The target is isopentenyl-diphosphate Delta-isomerase from Pseudomonadota, possibly one domain of it.

Target sequence: MSERLITAIDERGDVYPVGKLEAHRRALPHLAISVFVFRGGQTLLQRRAPGKYHSPGQWANACCSHPDWQEAIATCAARRLREEMGLELPLTPAAVMDYRAEVGGGLVENERVHFFAADWPTPAPTVAPDPEEVDAYRWVDVTTLREEVAMNPDAFTPWLRIYLARAGETGIERLRASV

Starting nanobody, numbered sequentially along the chain as shown: EVQLQASGGGLVQAGGSLRLSCAASGRTLSRYIMAWFRQAPGKEREFVTAINWASGRTSYTDSVKGRFTISRDNAKNTVYLEMNSLKPEDTAVYYCATLDPDSDYVSFRDPRGYYWGQGTQVTVSS

The two are predicted to dock like this:
């Protein structure tokens, strides 16, 4: 099985295809998406399945992924939320943030992340996760989430910790520490 | 309230096959997570496989991948476990279980979150 091609970004800002593992091994800048789903003051978390390549068993926000080569950003966000969590929700684009993080095993995320937010609708859908990608999910108040991350940071993915610490850069006001 | 009835266990030679069934009554399973767990003598109950009824997506523990298949039948409100290439280490009591995905917390592999049916014995002789 050949390595999946994702979208890297060169020094000129132009995109090119690269293998997912190579991008993370060489810390190459690449595109990503991140989706937060809200129900009042709560947000939806997923726990990454134990078989996931990096950060297995850690809690993350509803969906984080990499566009396939030549896949539009908004298309990726909708597709991956459906694939991972079984949710088809209207997504509101938010800000774009660059970040870099060690993610274990000598791998590095070096991402230009496009953030999206979604509101939990009425009537409520059923969360229908792919058990191969998602081991668990839960709703948590954003305030409580910040406390949990402070008390036990290793239970959470490096990128979720970064997003919460830099919530003002995400363009998602509901993630900020104070109301 | 859902009631789960597992059946289809028995004695089989190594390399053989069995099909377990888990019929539900009391409500339809169309939105639930359904799983099979097993418990060998002297061991803790362990995850075997799960299916998200709504999406049809599945997961398997590594030791059964390629040999076991979970499936569902909407009309009969029933989940099946087809077990092929059985090994002596597959000997266990097999339990069918269900998990409501509308809970504020759902964990597929954690036995503590499930509602359990009666088990069925599978014995694989060498």
């Amino acid at each position: 099985m050949s390595e999946r091609l994702i979208t890297a970004i060169d020094e000129r800002g132009d995109v090119y295809p690269v293998g997912k593992l190579e991008a993370h091994r060489r810390a190459l800048p690449h595109l990503a998406i991140s989706v937060f789903v809200f129900r009042g003051g709560q947000t939806l978390l997923q726990r990454r399945a134990p078989g996931k390549y990096h950060s297995p068993g850690q809690w993350a926000n509803a969906c984080c992924s990499h566009p396939d080569w030549q896949e539009a950003i908004a298309t990726c966000a909708a597709r991956r939320l459906r694939e991972e969590m079984g949710l088809e929700l209207p997504l509101t684009p938010a800000a774009v943030m660059d970040y870099r993080a060690e993610v274990g095993g000598g791998l590095v995320e070096n991402e230009r992340v496009h953030f999206f937010a979604a509101d939990w609708p009425t009537p409520a859908p059923t969360v229908a996760p792919d058990p191969e990608e998602v081991d668990a999910y839960r709703w948590v108040d954003v305030t409580t989430l910040r406390e949990e991350v402070a008390m036990n940071p290793d239970a959470f993915t490096p990128w979720l910790r970064i997003y919460l610490a830099r919530a003002g850069e995400t363009g998602i006001e509901r993630l900020r520490a104070s109301v | 309230e859902v009631q789960l009835q597992a059946s289809g266990g028995g004695l089989v030679q190594a390399g053989g096959s069995l099909r377990l069934s888990c019929a539900a009554s009391g409500r339809t399973l169309s939105r639930y997570i359904m799983a099979w767990f097993r418990q060998a003598p002297g061991k803790e109950r362990e995850f075997v496989t799960a299916i998200n009824w709504a999406s049809g997506r599945t997961s398997y523990t590594d030791s059964v991948k390629g040999r076991f298949t979970i499936s569902r039948d909407n009309a009969k409100n029933t989940v099946y476990l087809e077990m092929n290439s059985l090994k002596p280490e597959d000997t266990a009591v097999y339990y069918c279980a269900t998990l409501d995905p509308d809970s504020d917390y759902v964990s597929f592999r954690d036995p503590r979150g499930y509602y359990w049916g009666q088990g069925t014995q599978v014995t694989v002789s060498s």

Every structure, contact and verdict on binding given here was computed, and none of it was measured in the laboratory.

The first step was the replacement Asp104 to Arg, in CDR3. What it produced, where the target is concerned, was much weaker predicted binding, so Asp104 stayed. In the starting design, Asp104 formed a salt bridge with the target's Arg39, and its backbone was hydrogen-bonded to the backbone of the target's Trp139. With Arg104 the model no longer settled on a reliable placement of the nanobody. The likely reason is charge: the new arginine would put a second positive group near the target's Arg39.

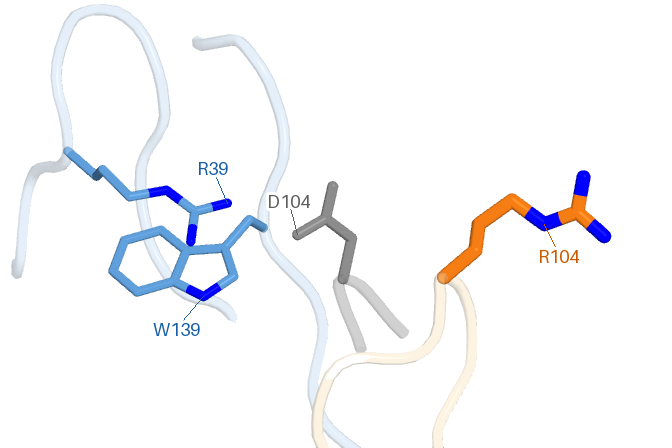
Close-up of Asp104 to Arg, with the old side chain in gray, the new one in orange and the target's Arg39 and Trp139 in blue. Here and below, any dashes link polar atoms that lie close in one sampled model; the text counts only contacts that most of the models share.

The next step was Ser107 to Trp, also in CDR3. Predicted outcome: a large loss of affinity, and the serine was kept. Ser107 had made a hydrogen bond to the target's Arg47. With Trp107 the modelled complex lost its dependable arrangement, so there were no new contacts to compare. A large, mostly nonpolar ring was probably a poor substitute for a small polar group beside a charged arginine.

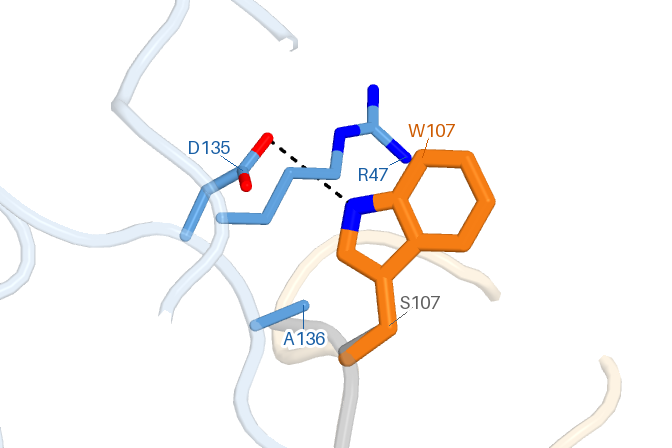
Close-up of Ser107 to Trp, with the target's Arg47, Asp135 and Ala136.

The third step moved to CDR2 with Ser55 to Asp. Had it been adopted, the target would have been held far more weakly, according to the prediction, and the best design so far did not change. Ser55 had no lasting contact with the target, and Asp55 left the model without a trustworthy pose. The contacts therefore do not explain the drop. One possibility is that another negative charge was unwelcome near a target loop that already carries Asp130 and Glu132.

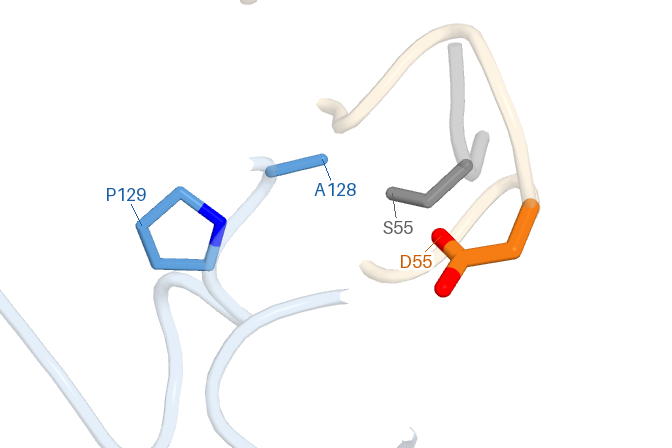
Close-up of Ser55 to Asp, with the target's Ala128 and Pro129.

Leu99 to Gln followed, in CDR3. What this replacement produced, where the target is concerned, was tighter predicted binding, and Gln99 was carried forward. Leu99 had no steady contact with the target. The side chain of Gln99 made a hydrogen bond to the backbone of the target's Val127 and another hydrogen bond to its Tyr137. The gain probably came from polarity, since an amide side chain can form hydrogen bonds and leucine's hydrocarbon side chain cannot.

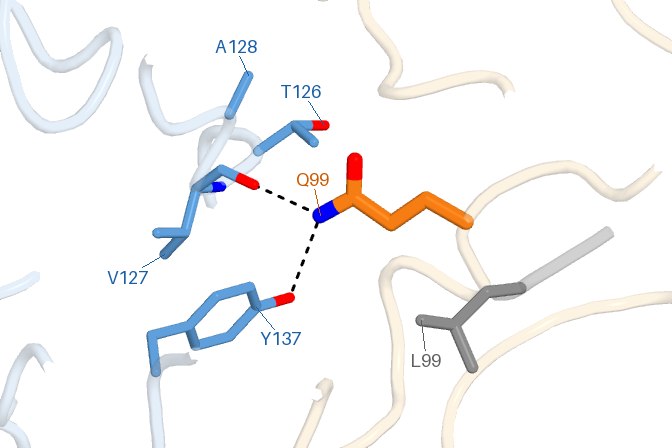
Close-up of Leu99 to Gln, with the target's Thr126, Val127, Ala128 and Tyr137.

Pro101 to Lys was tried next, two positions along in CDR3. Predicted outcome: a large loss of affinity, so Pro101 remained. The proline had only brushed the target's Thr126. Lys101 rested firmly against Thr126, and its backbone gained a hydrogen bond to the target's Tyr137. Other parts of the nanobody lost ground: Tyr32 came away from Thr126, Ile33 from Pro129, and the side chain of Asn52 lost its hydrogen bond to the backbone of Ala128. Those losses probably outweighed the local gains, though they do not fully account for so large a drop.

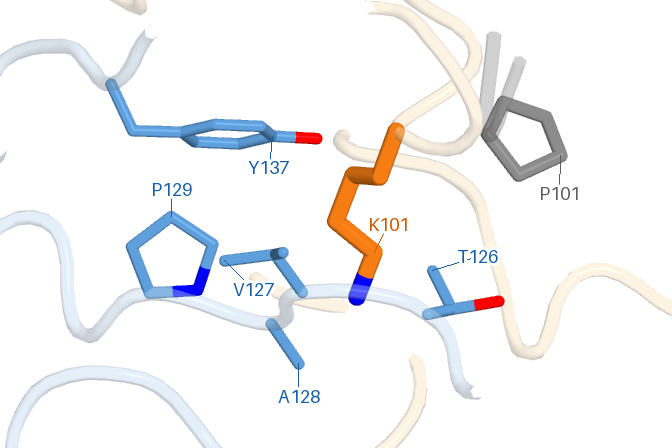
Close-up of Pro101 to Lys, with the target's Thr126, Val127, Ala128, Pro129 and Tyr137.

The sixth step was Arg31 to Tyr, in CDR1. With it in place, the target was predicted to be held more weakly, and Arg31 was retained. The arginine had made a hydrogen bond to the target's Thr126. Tyr31 had only marginal contact with Thr126 and Ala128. Loss of that polar interaction is the simplest explanation, as the tyrosine ring found no substantial contact in exchange.

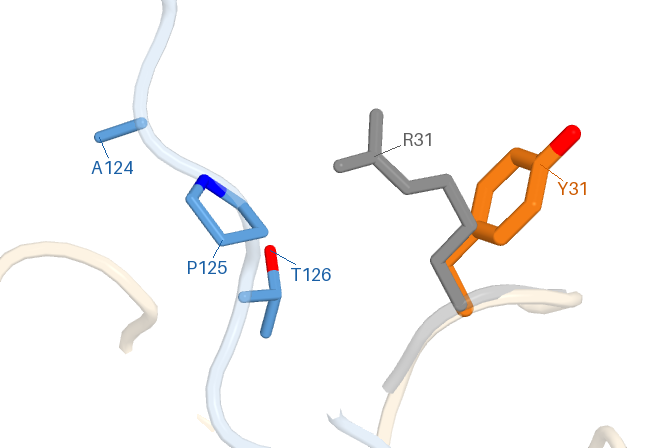
Close-up of Arg31 to Tyr, with the target's Ala124, Pro125 and Thr126.

Ile33 to Val, also in CDR1, came next. What it produced, where the target is concerned, was essentially unaltered predicted binding, and the isoleucine was kept. Both side chains lay against the target's Ala128 and Pro129. Elsewhere, the nanobody's Ala50 gained contact with Pro131 while its Phe108 lost contact with Val134. Isoleucine and valine are both nonpolar and similar in size, which probably explains why the exchange mattered so little.

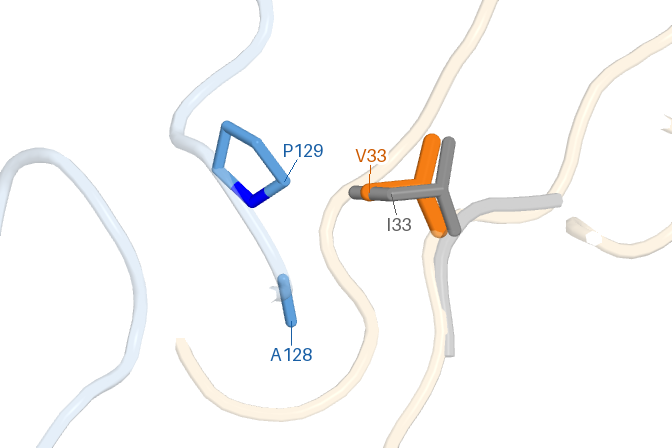
Close-up of Ile33 to Val, with the target's Ala128 and Pro129.

Position 107 was then revisited with Ser107 to Tyr. Predicted outcome: a loss of affinity, and the serine stayed again. Its hydrogen bond to the target's Arg47 was replaced by contacts between the Tyr107 side chain and the target's Arg47, Trp59 and Ala136. The nanobody's Tyr105 meanwhile lost its own contact with Trp59. As with tryptophan, a bulky aromatic group was probably a poor exchange for the small polar serine, even though this one gathered more surface contact.

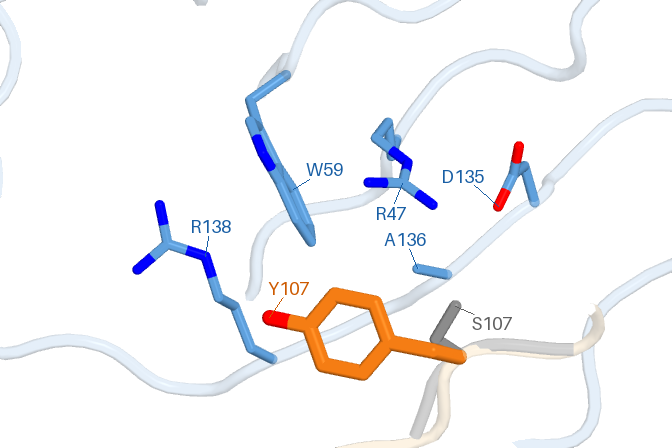
Close-up of Ser107 to Tyr, with the target's Arg47, Trp59, Asp135, Ala136 and Arg138.

The ninth step was Ser59 to Lys, in CDR2. With this replacement, the target was predicted to be held more tightly, and Lys59 joined Gln99 in the best design so far. The listed contacts hardly explain the gain, because serine and lysine both rested on the target's Pro131. A plausible reason is the added positive charge, which suits a stretch of the target containing Asp130 and Glu132, but no salt bridge from Lys59 was seen.

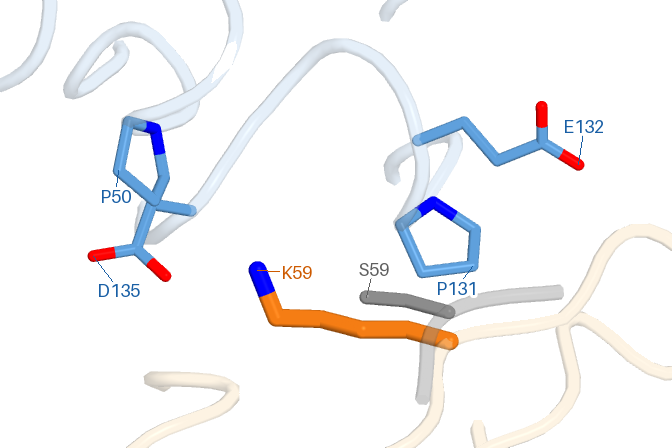
Close-up of Ser59 to Lys, with the target's Pro50, Pro131, Glu132 and Asp135.

Arg57 to Tyr, in CDR2, was next. What it produced, where the target is concerned, was much weaker predicted binding, so Arg57 was retained. The arginine had formed salt bridges with the target's Asp130 and Glu132 while lying against Asp130 and Pro131. Tyr57 kept the contact with Asp130 and Pro131 but made no salt bridge or hydrogen bond. The acidic residues were probably left without a suitable polar partner.

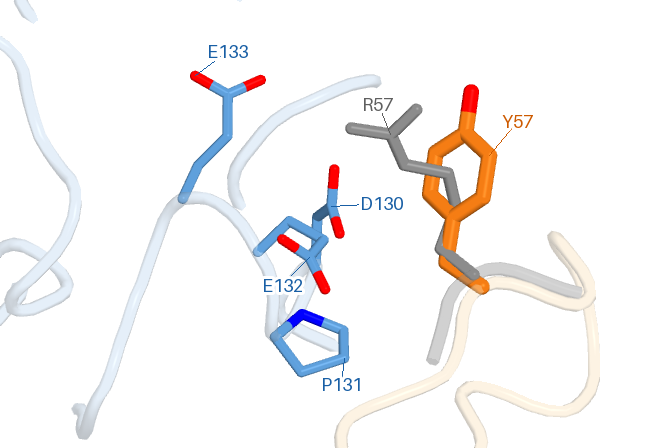
Close-up of Arg57 to Tyr, with the target's Asp130, Pro131, Glu132 and Glu133.

Val106 to Phe then changed the middle of CDR3. Predicted outcome: a gain of affinity, and Phe106 was carried forward with Lys59 and Gln99. The backbone hydrogen bonding between position 106 and the target's Tyr137 was preserved, as was side-chain contact with Tyr137. Phe106 also reached Pro129. Around it, Asn52 gained contact with Pro131, the side chain of Lys59 made a hydrogen bond to the backbone of Pro131, and Pro101 settled against Thr126. In return, Tyr105 lost Trp59, Phe108 lost Val134, and Arg109 lost its salt bridge with Asp135. The larger aromatic side chain probably helped by covering more nonpolar surface.

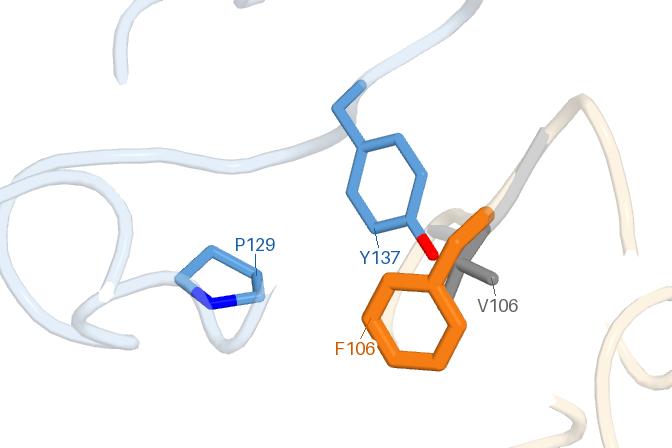
Close-up of Val106 to Phe, with the target's Pro129 and Tyr137.

Phe108 to Ser tested another aromatic position in CDR3. With it adopted, the target was predicted to be held more weakly, and the phenylalanine stayed. Phe108 had lain against the target's Pro129, Asp130, Pro131 and Asp135, with backbone hydrogen bonding to Asp135. Ser108 had only slight contact with Pro131 and Asp135. New interactions appeared elsewhere, including a salt bridge from Arg57 to Glu133, but Lys59 lost its hydrogen bond to the backbone of Pro131. Serine was probably too small to replace the lost nonpolar contact.

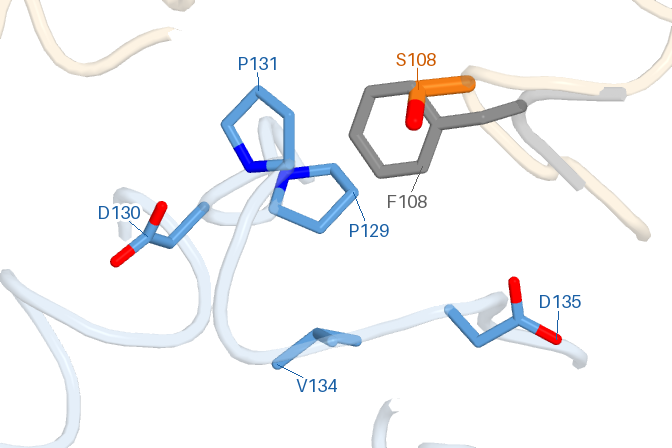
Close-up of Phe108 to Ser, with the target's Pro129, Asp130, Pro131, Val134 and Asp135.

Tyr32 to Glu returned to CDR1. What it produced, where the target is concerned, was about the same predicted binding, so the best design so far was left alone. Tyr32 had rested against the target's Thr126, whereas Glu32 had no lasting contact. That single aromatic contact probably contributed little by itself.

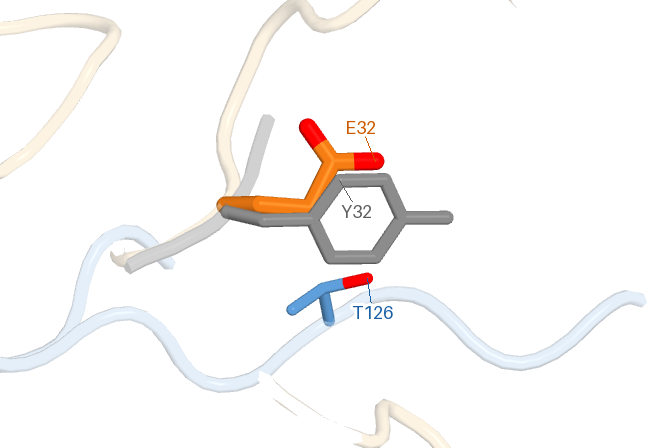
Close-up of Tyr32 to Glu, with the target's Thr126.

Asp104 to Ser gave a second view of position 104. Predicted outcome: no real change in affinity, and Asp104 was kept. The aspartate's salt bridge with the target's Arg39 and its side-chain contact with Trp139 both disappeared, while the backbone hydrogen bonding to Trp139 remained. The salt bridge was therefore probably not essential. Set beside the earlier arginine result, this suggests that a positive charge was the problem here, more than the absence of a negative one.

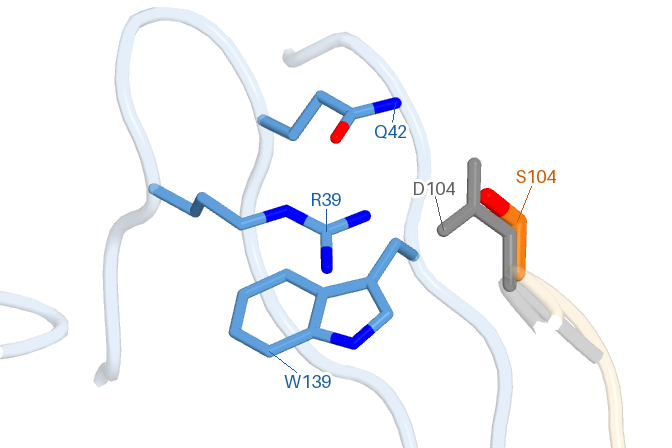
Close-up of Asp104 to Ser, with the target's Arg39, Gln42 and Trp139.

The fifteenth step, Phe106 to Ile, put a smaller nonpolar side chain at a position already changed once. With it, the target was predicted to be held more weakly, and Phe106 stayed. Ile106 kept the backbone hydrogen bonding and side-chain contact with Tyr137 but lost Pro129. Asn52 and Lys59 also lost interactions with Pro131, and Pro101 lost Thr126. Phe108 regained Val134 and Arg109 regained its salt bridge with Asp135, yet the prediction still fell. Like the valine comparison, this points to a benefit from the larger aromatic group.

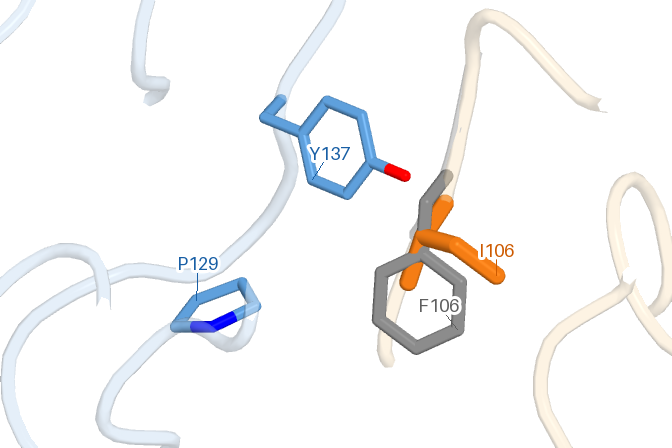
Close-up of Phe106 to Ile, with the target's Pro129 and Tyr137.

Arg57 to His revisited CDR2. What it produced, where the target is concerned, was nearly unaltered predicted binding, and Arg57 was kept. His57 lost the salt bridges with Asp130 and Glu132 but made a hydrogen bond to Asp130 and still lay against Asp130, Pro131 and Glu132. Tyr105 gained contact with Trp59, while Gln99 lost its hydrogen bond to Tyr137 and Phe108 lost contact with Asp130. Histidine probably sufficed, where tyrosine had not, because it still gave Asp130 a polar partner.

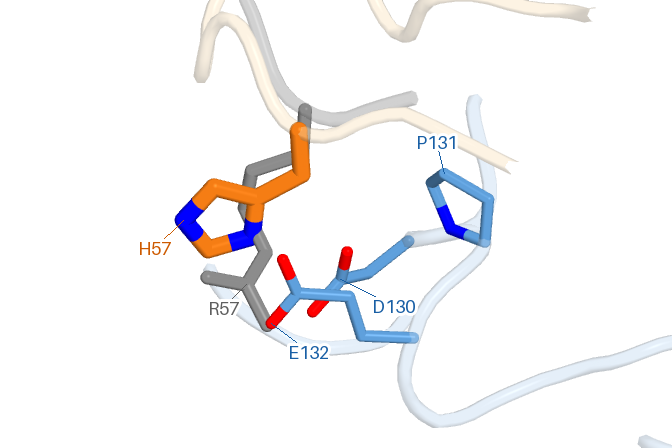
Close-up of Arg57 to His, with the target's Asp130, Pro131 and Glu132.

Ser107 to Arg was a further replacement at position 107. Predicted outcome: no clear change in affinity, so Ser107 remained. The hydrogen bond to the target's Arg47 gave way to two like charges close together, but Arg107 also formed a salt bridge with Asp135 and lay against Ala136. Ser103 gained a backbone hydrogen bond to Tyr137, while Gln99 lost its own bond to that residue. Attraction to Asp135 probably offset repulsion from Arg47.

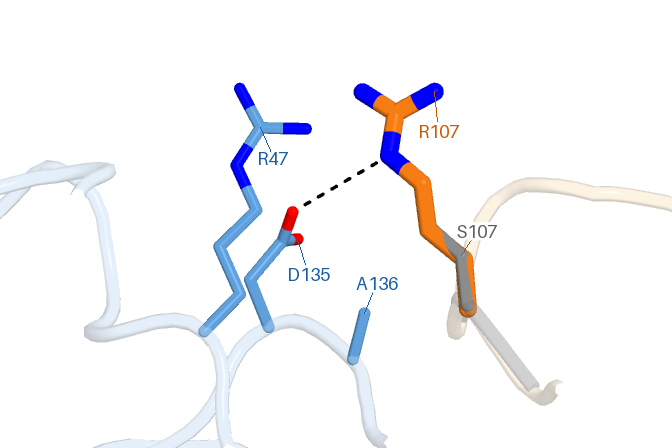
Close-up of Ser107 to Arg, with the target's Arg47, Asp135 and Ala136.

The overall best was the design carrying Ser59 to Lys, Leu99 to Gln and Val106 to Phe, with a large predicted improvement over the starting nanobody.

Final nanobody sequence: EVQLQASGGGLVQAGGSLRLSCAASGRTLSRYIMAWFRQAPGKEREFVTAINWASGRTKYTDSVKGRFTISRDNAKNTVYLEMNSLKPEDTAVYYCATQDPDSDYFSFRDPRGYYWGQGTQVTVSS

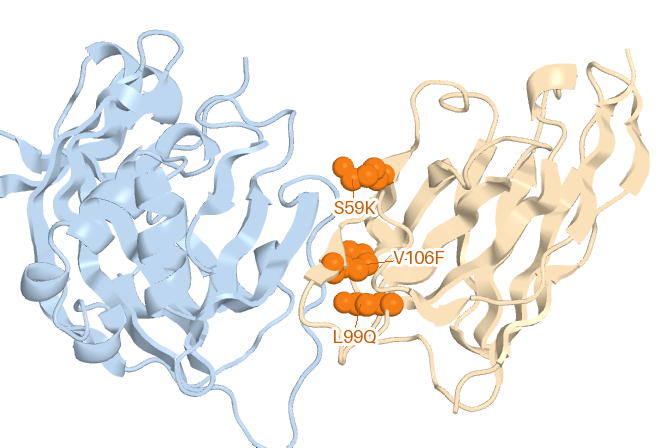
The whole final complex, with the target in pale blue, the nanobody in pale orange and the side chains of Lys59, Gln99 and Phe106 as orange spheres.

For this target, the predictions favor a CDR3 that pairs with the strand around Asp135, Tyr137 and Trp139 while its side chains cover the neighboring proline-rich loop. Position 106 favors a large aromatic residue over valine or isoleucine, and position 108 favors phenylalanine over serine. Position 99 favors glutamine, which can bond with Val127 and Tyr137. In CDR2, position 57 needs a polar or charged partner for Asp130: arginine and histidine scored alike, and tyrosine did poorly. Lysine is favored at 59, though the reason is less certain. Position 104 tolerates aspartate or serine but should not be given arginine, facing Arg39. At 107, serine or arginine is preferable to a bulky aromatic. Pro101 and Ser55 are best left alone on present evidence, and Arg31 is worth keeping over tyrosine. Positions 32 and 33 appear more forgiving, at least to the single replacements tried there.